Biochemist: The target is a PemK-like protein from Acidithiobacillus, possibly one domain of it, and the binder is a nanobody.

Target: MNIERMDPGDVVYGPFPAKVIKDATKMNHYCLVLSVDRDSGLFLAAIGTSNHIDSSPLPTELLVSRQEDIRKAKLKKPTRFDVSEMAWLSADVFVECGNIRFSQKLIYGFFKSCKAAGLLKEEEYD

Starting nanobody: QVQLQESGGGLVQAGGSLRLSCVASGRLSSDYPWVWFRQAPGKERKFVAAIFLSLPLYAESVKGRFTISRDNAKNTVHLQMNSLKPEDTAVYYCHSVNIDSGEQYWGKGTQVTVSS

Predicted structure:
């Protein structure tokens, strides 16, 4: 995938490092794009899983489980993105799928999960 | 009570630029994303751009043409709109919401009209 076309909130599919995941039975995962470094060709990916989909998401997790959201995000099944489980990965080995920017609920969940994972700095509002 | 007020709308030719502003009457906490929506006559209100802390998001239709930014000292969010198209014609609404509590505020909207 071309890094120039990649943006935060994109859903992509490709290899996620096995050393980051305890269960390495799958190499390829749906991933959520958190940040893009166009100069390096790297992006920050949060891993997606279809495991334990009925469990309530942690504050660092974004759950895509409504059928219309699954279809619009171009996922094959309900997916839980763990924003606390991330890696900088090469865009070259990933395939573009969809995004979560079509839904106000998913946009706010994306913002909330990124803040909970410590990816966003507080503004100076004193 | 916090109130939002948009400004900067108007009539512009295709290919032109406009800069929208949204001012809050009181200081909003860091738990409030700022969001721009737009609504064309007879159509659903659609997401345009959002900013939360240091993270902007853009609708696909405006990516590369629009830039959202915030000025915390002035309680203001801006939407710089470049390379405007007739399809961008709409009422643009400023919105802010606490993502934890659901507390929210809406502006009255500002008209943007792009002629060909």
């Amino acid at each position: 995938m071309n890094i120039e076309r990649m943006d935060p909130g994109d859903v992509v599919y490709g290899p996620f490092p096995a050393k980051v995941i305890k269960d390495a039975t799958k190499m390829n995962h749906y991933c959520l794009v958190l940040s893009v470094d166009r100069d390096s060709g790297l992006f920050l990916a949060a891993i997606g899983t279809s495991n334990h989909i009925d469990s309530s998401p942690l504050p660092t997790e974004l759950l895509v489980s409504r059928q219309e959201d699954i279809r619009k995000a171009k996922l094959k099944k309900p997916t839980r993105f763990d924003v606390s489980e991330m890696a900088w990965l090469s865009a070259d080995v990933f395939v573009e799928c969809g995004n979560i920017r079509f839904s106000q609920k998913l946009i706010y969940g994306f913002f909330k999960s990124c803040k909970a994972a410590g990816l966003l700095k507080e503004e100076e509002y004193d | 009570q916090v109130q939002l007020q948009e400004s900067g709308g108007g009539l512009v030719q295709a290919g032109g630029s406009l800069r929208l502003s949204c001012v809050a009457s009181g200081r909003l906490s860091s738990d409030y994303p700022w969001v721009w929506f737009r609504q064309a006559p007879g159509k659903e209100r659609k997401f345009v751009a959002a900013i939360f802390l240091s993270l902007p998001l853009y609708a696909e239709s405006v990516k590369g043409r629009f830039t959202i930014s915030r000025d915390n000292a002035k309680n203001t969010v801006h939407l710089q709109m470049n390379s405007l198209k007739p399809e961008d014609t709409a009422v643009y609404y400023c919105h802010s919401v606490n993502i934890d509590s659901g507390e929210q505020y809406w502006g009255k909207g500002t008209q943007v009209t792009v002629s060909s």

What is the site like?

Structural biologist: It centres on a helix bearing target Y108, F110, F111 and K115, flanked by loop residues P8, R101, L120 and E122. Numbering runs sequentially along each chain, with no antibody scheme. All structures and binding outcomes here are computed predictions, not measurements.

Biochemist: The starting nanobody is the current lead. With L57Y/V97T as the only difference, would binding stay the same?

Structural biologist: No, it is predicted to fall sharply. Binder L57 in CDR2 nestles among target P8, I107, F110 and F111, while V97 in CDR3 meets target Y108. The variant cannot be placed reliably, so its contacts offer no explanation.

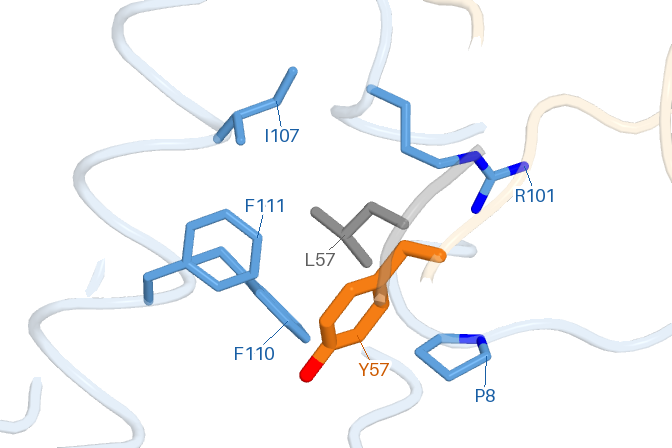
L57Y beside target P8, I107, F110 and F111, with the old side chain gray, the new orange and the target blue. These views use one predicted model apiece and draw its polar contacts as dashes; the text follows the consensus of the predictions, so the two can differ.

Biochemist: Is the binder improved by F52N/L55I?

Structural biologist: Apparently not; predicted binding worsens. In CDR2, N52 keeps target F111 but loses K115 and L120, and I55 loses target P8 and L120. Reduced nonpolar coverage may be the cost.

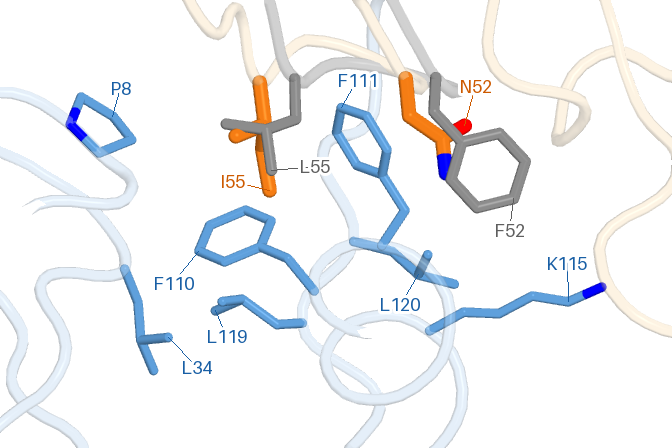
F52N/L55I near target P8, F111, K115 and L120.

Biochemist: How does R27L/L57F fare against the current lead?

Structural biologist: Far worse, in the prediction. Binder position 27 in CDR1 has no stable contact either way. F57 keeps leucine's partners and adds target R101, so lost contacts don't explain it; the ring may fit poorly.

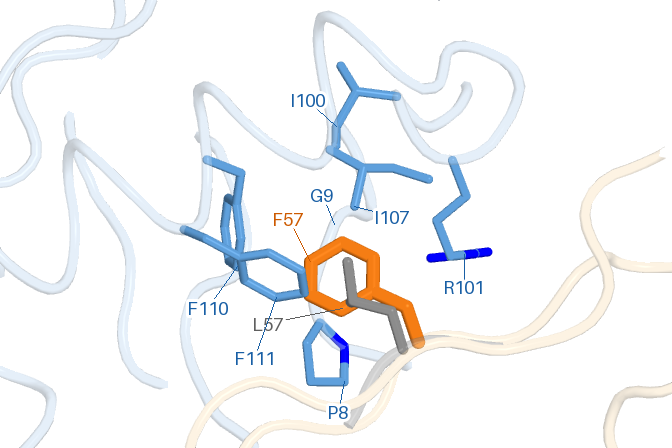
L57F among target P8, R101, I107, F110 and F111.

Biochemist: Does L28M/F52S strengthen the binder's hold?

Structural biologist: No, modelled binding weakens. Neither residue at binder position 28 engages the target steadily. Serine at 52 retains only target F111, suggesting that the ring's reach to K115 and L120 matters.

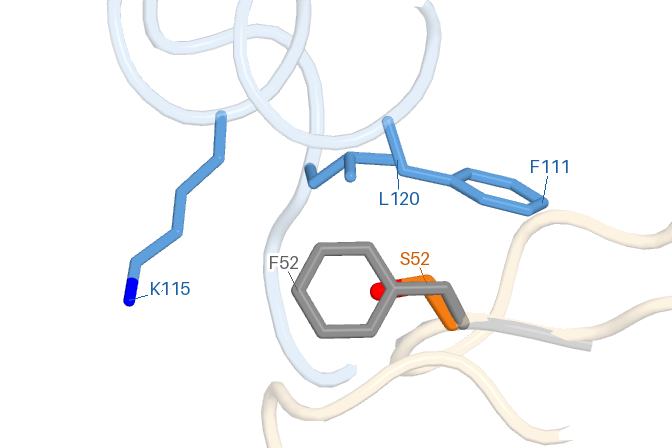
F52S beside target F111, K115 and L120.

Biochemist: Does A50K/L53K damage binding?

Structural biologist: It does; predicted binding suffers badly. In CDR2, A50 lies against target F111, and L53 against target L120, K121 and E122. No dependable pose emerges, though lysine may be too long and polar for alanine's place.

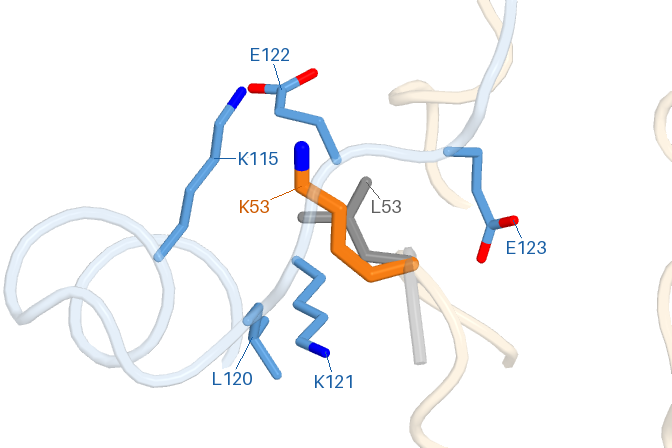
L53K laid onto the earlier pose, near target L120, K121 and E122.

Biochemist: Is L55V/Y58H likely to gain or lose affinity?

Structural biologist: It is expected to lose a lot. Binder position 58 keeps its backbone hydrogen bond to target R101, but the shorter V55 no longer reaches target F110 and F111. Binder E60 also ends up near target D10 and E96, possibly adding repulsion.

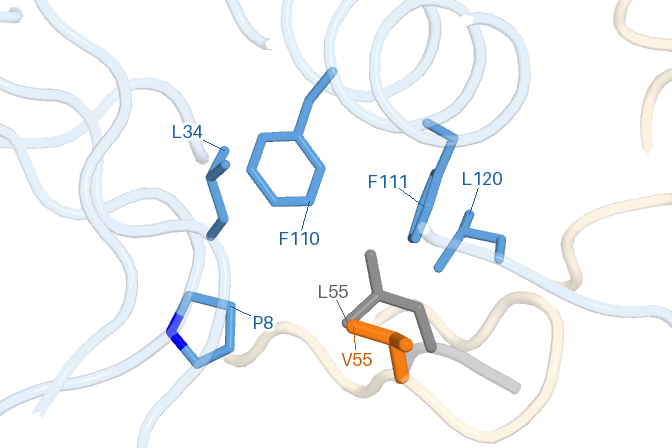
L55V near target P8, F110, F111 and L120.

Biochemist: Would binding stay the same with V97A/D100G?

Structural biologist: Yes, roughly, as modelled. CDR3 gives up V97's contact with target Y108 and D100's salt bridge to target K112. However, the pose changes, with G100 grazing target S35, L44 and W88, so the old contacts aren't necessarily dispensable. The starting design remains the current lead.

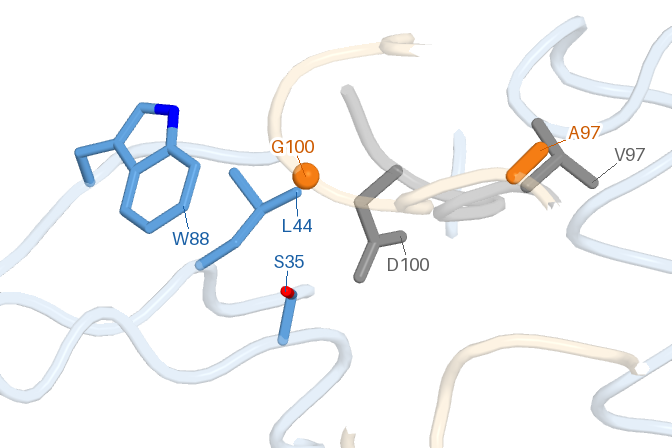
V97A/D100G, with the old binder laid onto the new pose, near target S35, L44 and W88.

Biochemist: Does L53R/P56K improve the binder?

Structural biologist: It appears so in the prediction, and both mutations carry forward. Binder R53 hydrogen-bonds to the backbone of target L120, which leucine's side chain cannot do. That may offset its proximity to positive target K115 and the loss of binder E60's salt bridge to target R101. Binder position 56 makes no lasting contact, but this round doesn't separate the two mutations.

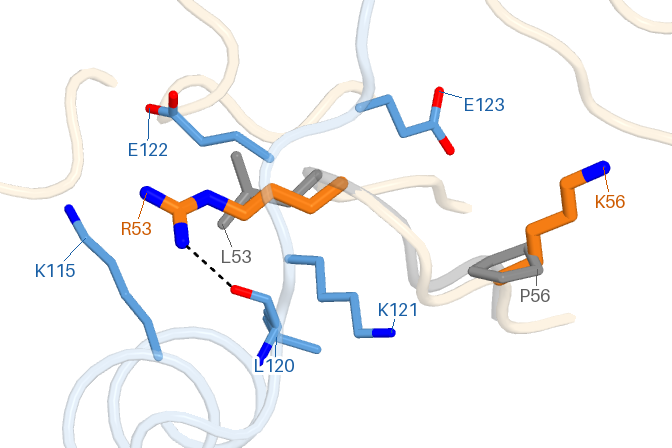
L53R/P56K with target K115, L120, K121 and E122.

Biochemist: How does L55M/V97F compare with the current lead?

Structural biologist: It is predicted to fare better, and becomes the current lead. Binder M55 loses target P8 but keeps F110, F111 and L120, perhaps fitting them better with its flexible chain. F97 still meets target Y108, while binder P33 and V35 lose it, and E60's salt bridge returns. Either mutation could be responsible.

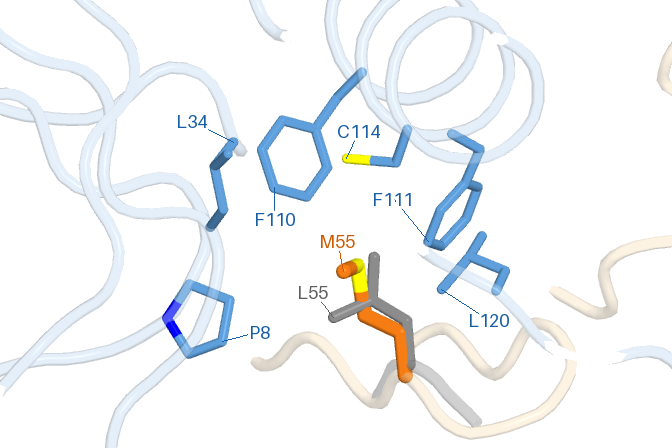
L55M among target P8, F110, F111 and L120.

Biochemist: Does L28W/L57I tighten the hold?

Structural biologist: No, computed binding gets weaker. Binder position 28 loses only a glancing contact, and I57 keeps the same neighbours. Elsewhere, binder E60's salt bridge and H95's hydrogen bond to target Y108 disappear, perhaps reflecting a subtle shift.

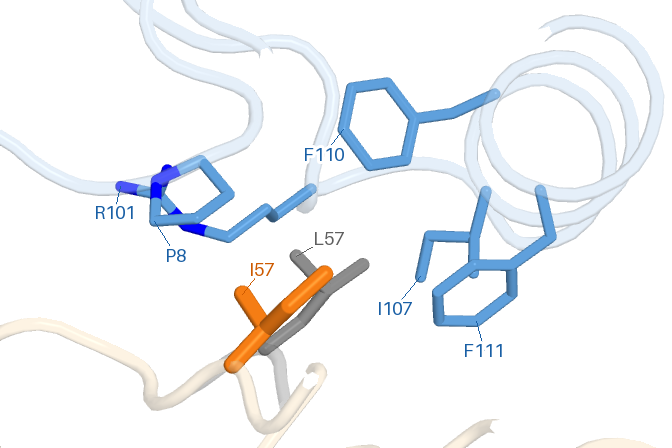
L57I beside target P8, R101, F110 and F111.

Biochemist: Is F52V/Y58L harmful to binding?

Structural biologist: Yes, modelled binding suffers. Binder L58 preserves the backbone bond to target R101, while V52 keeps target F111 and L120 but loses K115. A smaller hydrophobic group seems an incomplete substitute for the ring.

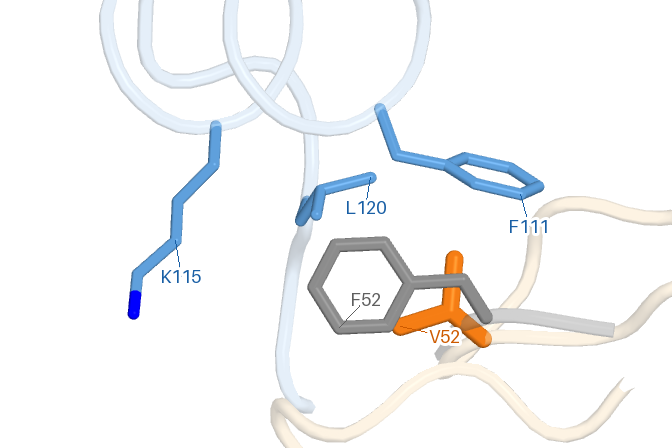
F52V near target F111, K115 and L120.

Biochemist: Should S30G/F52Q gain or lose affinity?

Structural biologist: A large loss is predicted. In CDR1, G30 forfeits serine's hydrogen bonds to target D126. Binder Q52 loses target K115, and R53 trades its bond to target L120 for a salt bridge with E122. Both mutations may contribute.

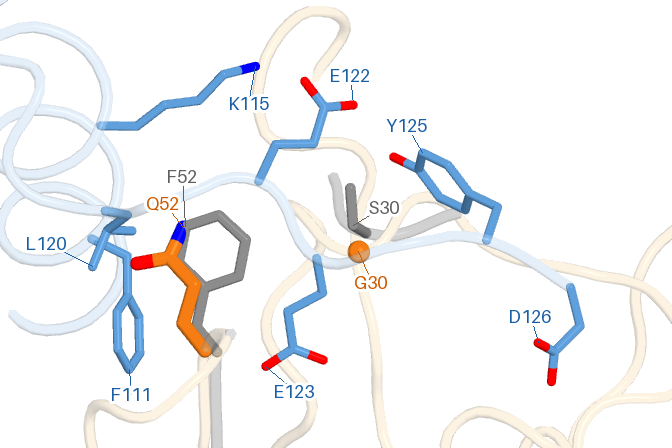
S30G/F52Q with target F111, K115, L120, Y125 and D126.

Biochemist: If P33A/F97E were the only difference, would binding be unchanged?

Structural biologist: No, it is predicted to increase, and both join the current lead. In CDR1, A33 keeps target F111 and adds Y108. Binder E97 still lies against Y108, V35 regains it, and H95 adds a backbone hydrogen bond to it, although E60's salt bridge goes. Removing two rings may let that tyrosine settle in.

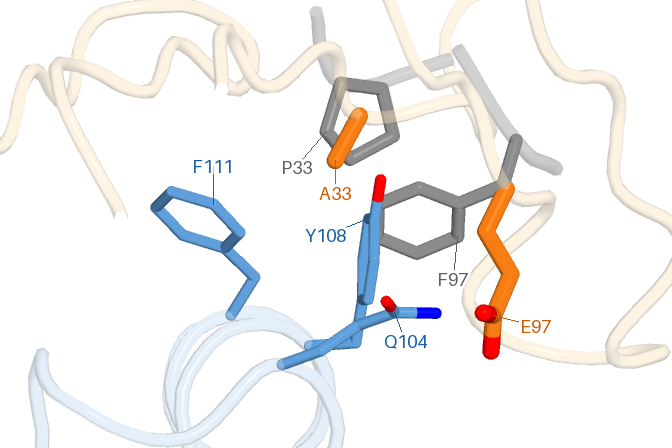
P33A/F97E around target Q104, Y108 and F111.

Biochemist: How does R27D/S29R fare?

Structural biologist: About equally, by prediction, so neither is kept. Binder R29 rests against target Y125 and forms a backbone hydrogen bond, where serine only brushed it. D27 loses a faint touch there, and S30 loses packing against target E122, so the changes may cancel.

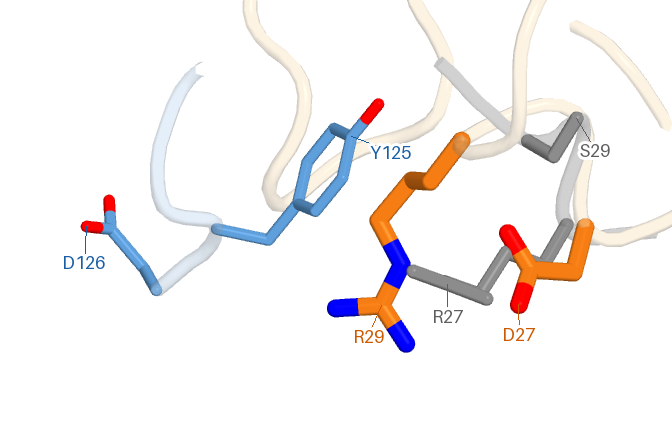
R27D/S29R near target Y125 and D126.

Biochemist: Does L28Q/L57I strengthen binding?

Structural biologist: No, it is expected to weaken. Binder Q28 loses a marginal contact with target Y125, and I57 loses target P8. Isoleucine's branching near the backbone may fit poorly, although both rounds containing it also change position 28.

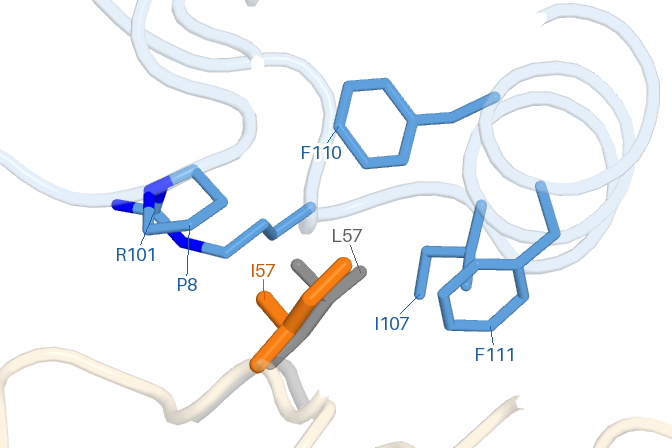
L57I among target P8, R101, F110 and F111.

Biochemist: Does S30I/A50T hurt binding?

Structural biologist: It does, in the prediction. Binder I30 still touches target E122 and Y125 but lacks the hydroxyl that bonded to E122. T50 remains against target F111, where its extra bulk may be unwelcome.

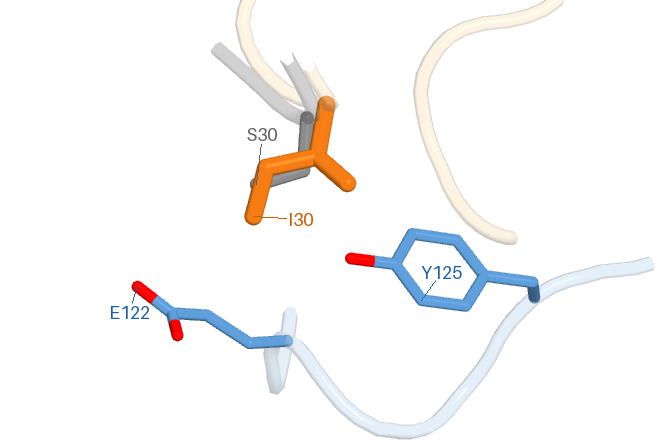
S30I beside target E122 and Y125.

Biochemist: Which design is best overall?

Structural biologist: The one carrying P33A/L53R/L55M/P56K/V97E, predicted to bind far better than the start, with a confidently modelled interface.

Final nanobody: QVQLQESGGGLVQAGGSLRLSCVASGRLSSDYAWVWFRQAPGKERKFVAAIFRSMKLYAESVKGRFTISRDNAKNTVHLQMNSLKPEDTAVYYCHSENIDSGEQYWGKGTQVTVSS

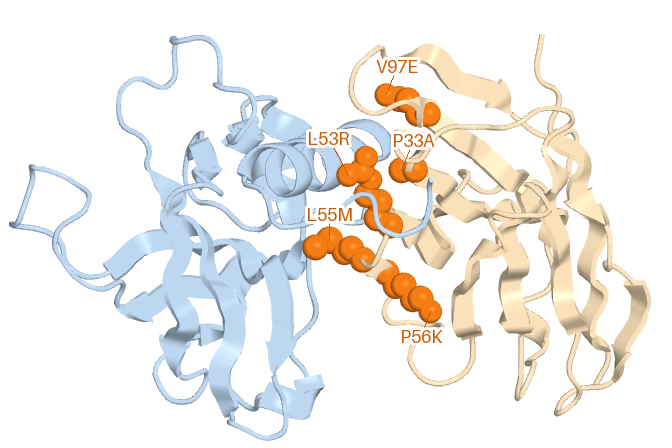
The final complex, with the target pale blue, the binder pale orange and the mutated side chains as orange spheres.

Biochemist: What does this target want from a binder?

Structural biologist: The predictions favor a hydrophobic CDR2 over target F110, F111 and L120: small A50, aromatic F52, methionine or leucine at 55, and leucine at 57. Alongside, binder R53 bonds to the target backbone. Around target Y108 they favor binder A33, V35, H95 and E97. At the polar rim, binder S30 bonds to target E122, while D31 and D100 pair with target K115.

They disfavor variants that shrink binder position 52, enlarge 50, put beta-branched residues at 55 or 57 or aromatics at 57, or remove the hydroxyl at 30. Since the mutations come in pairs, each single-position preference remains an inference.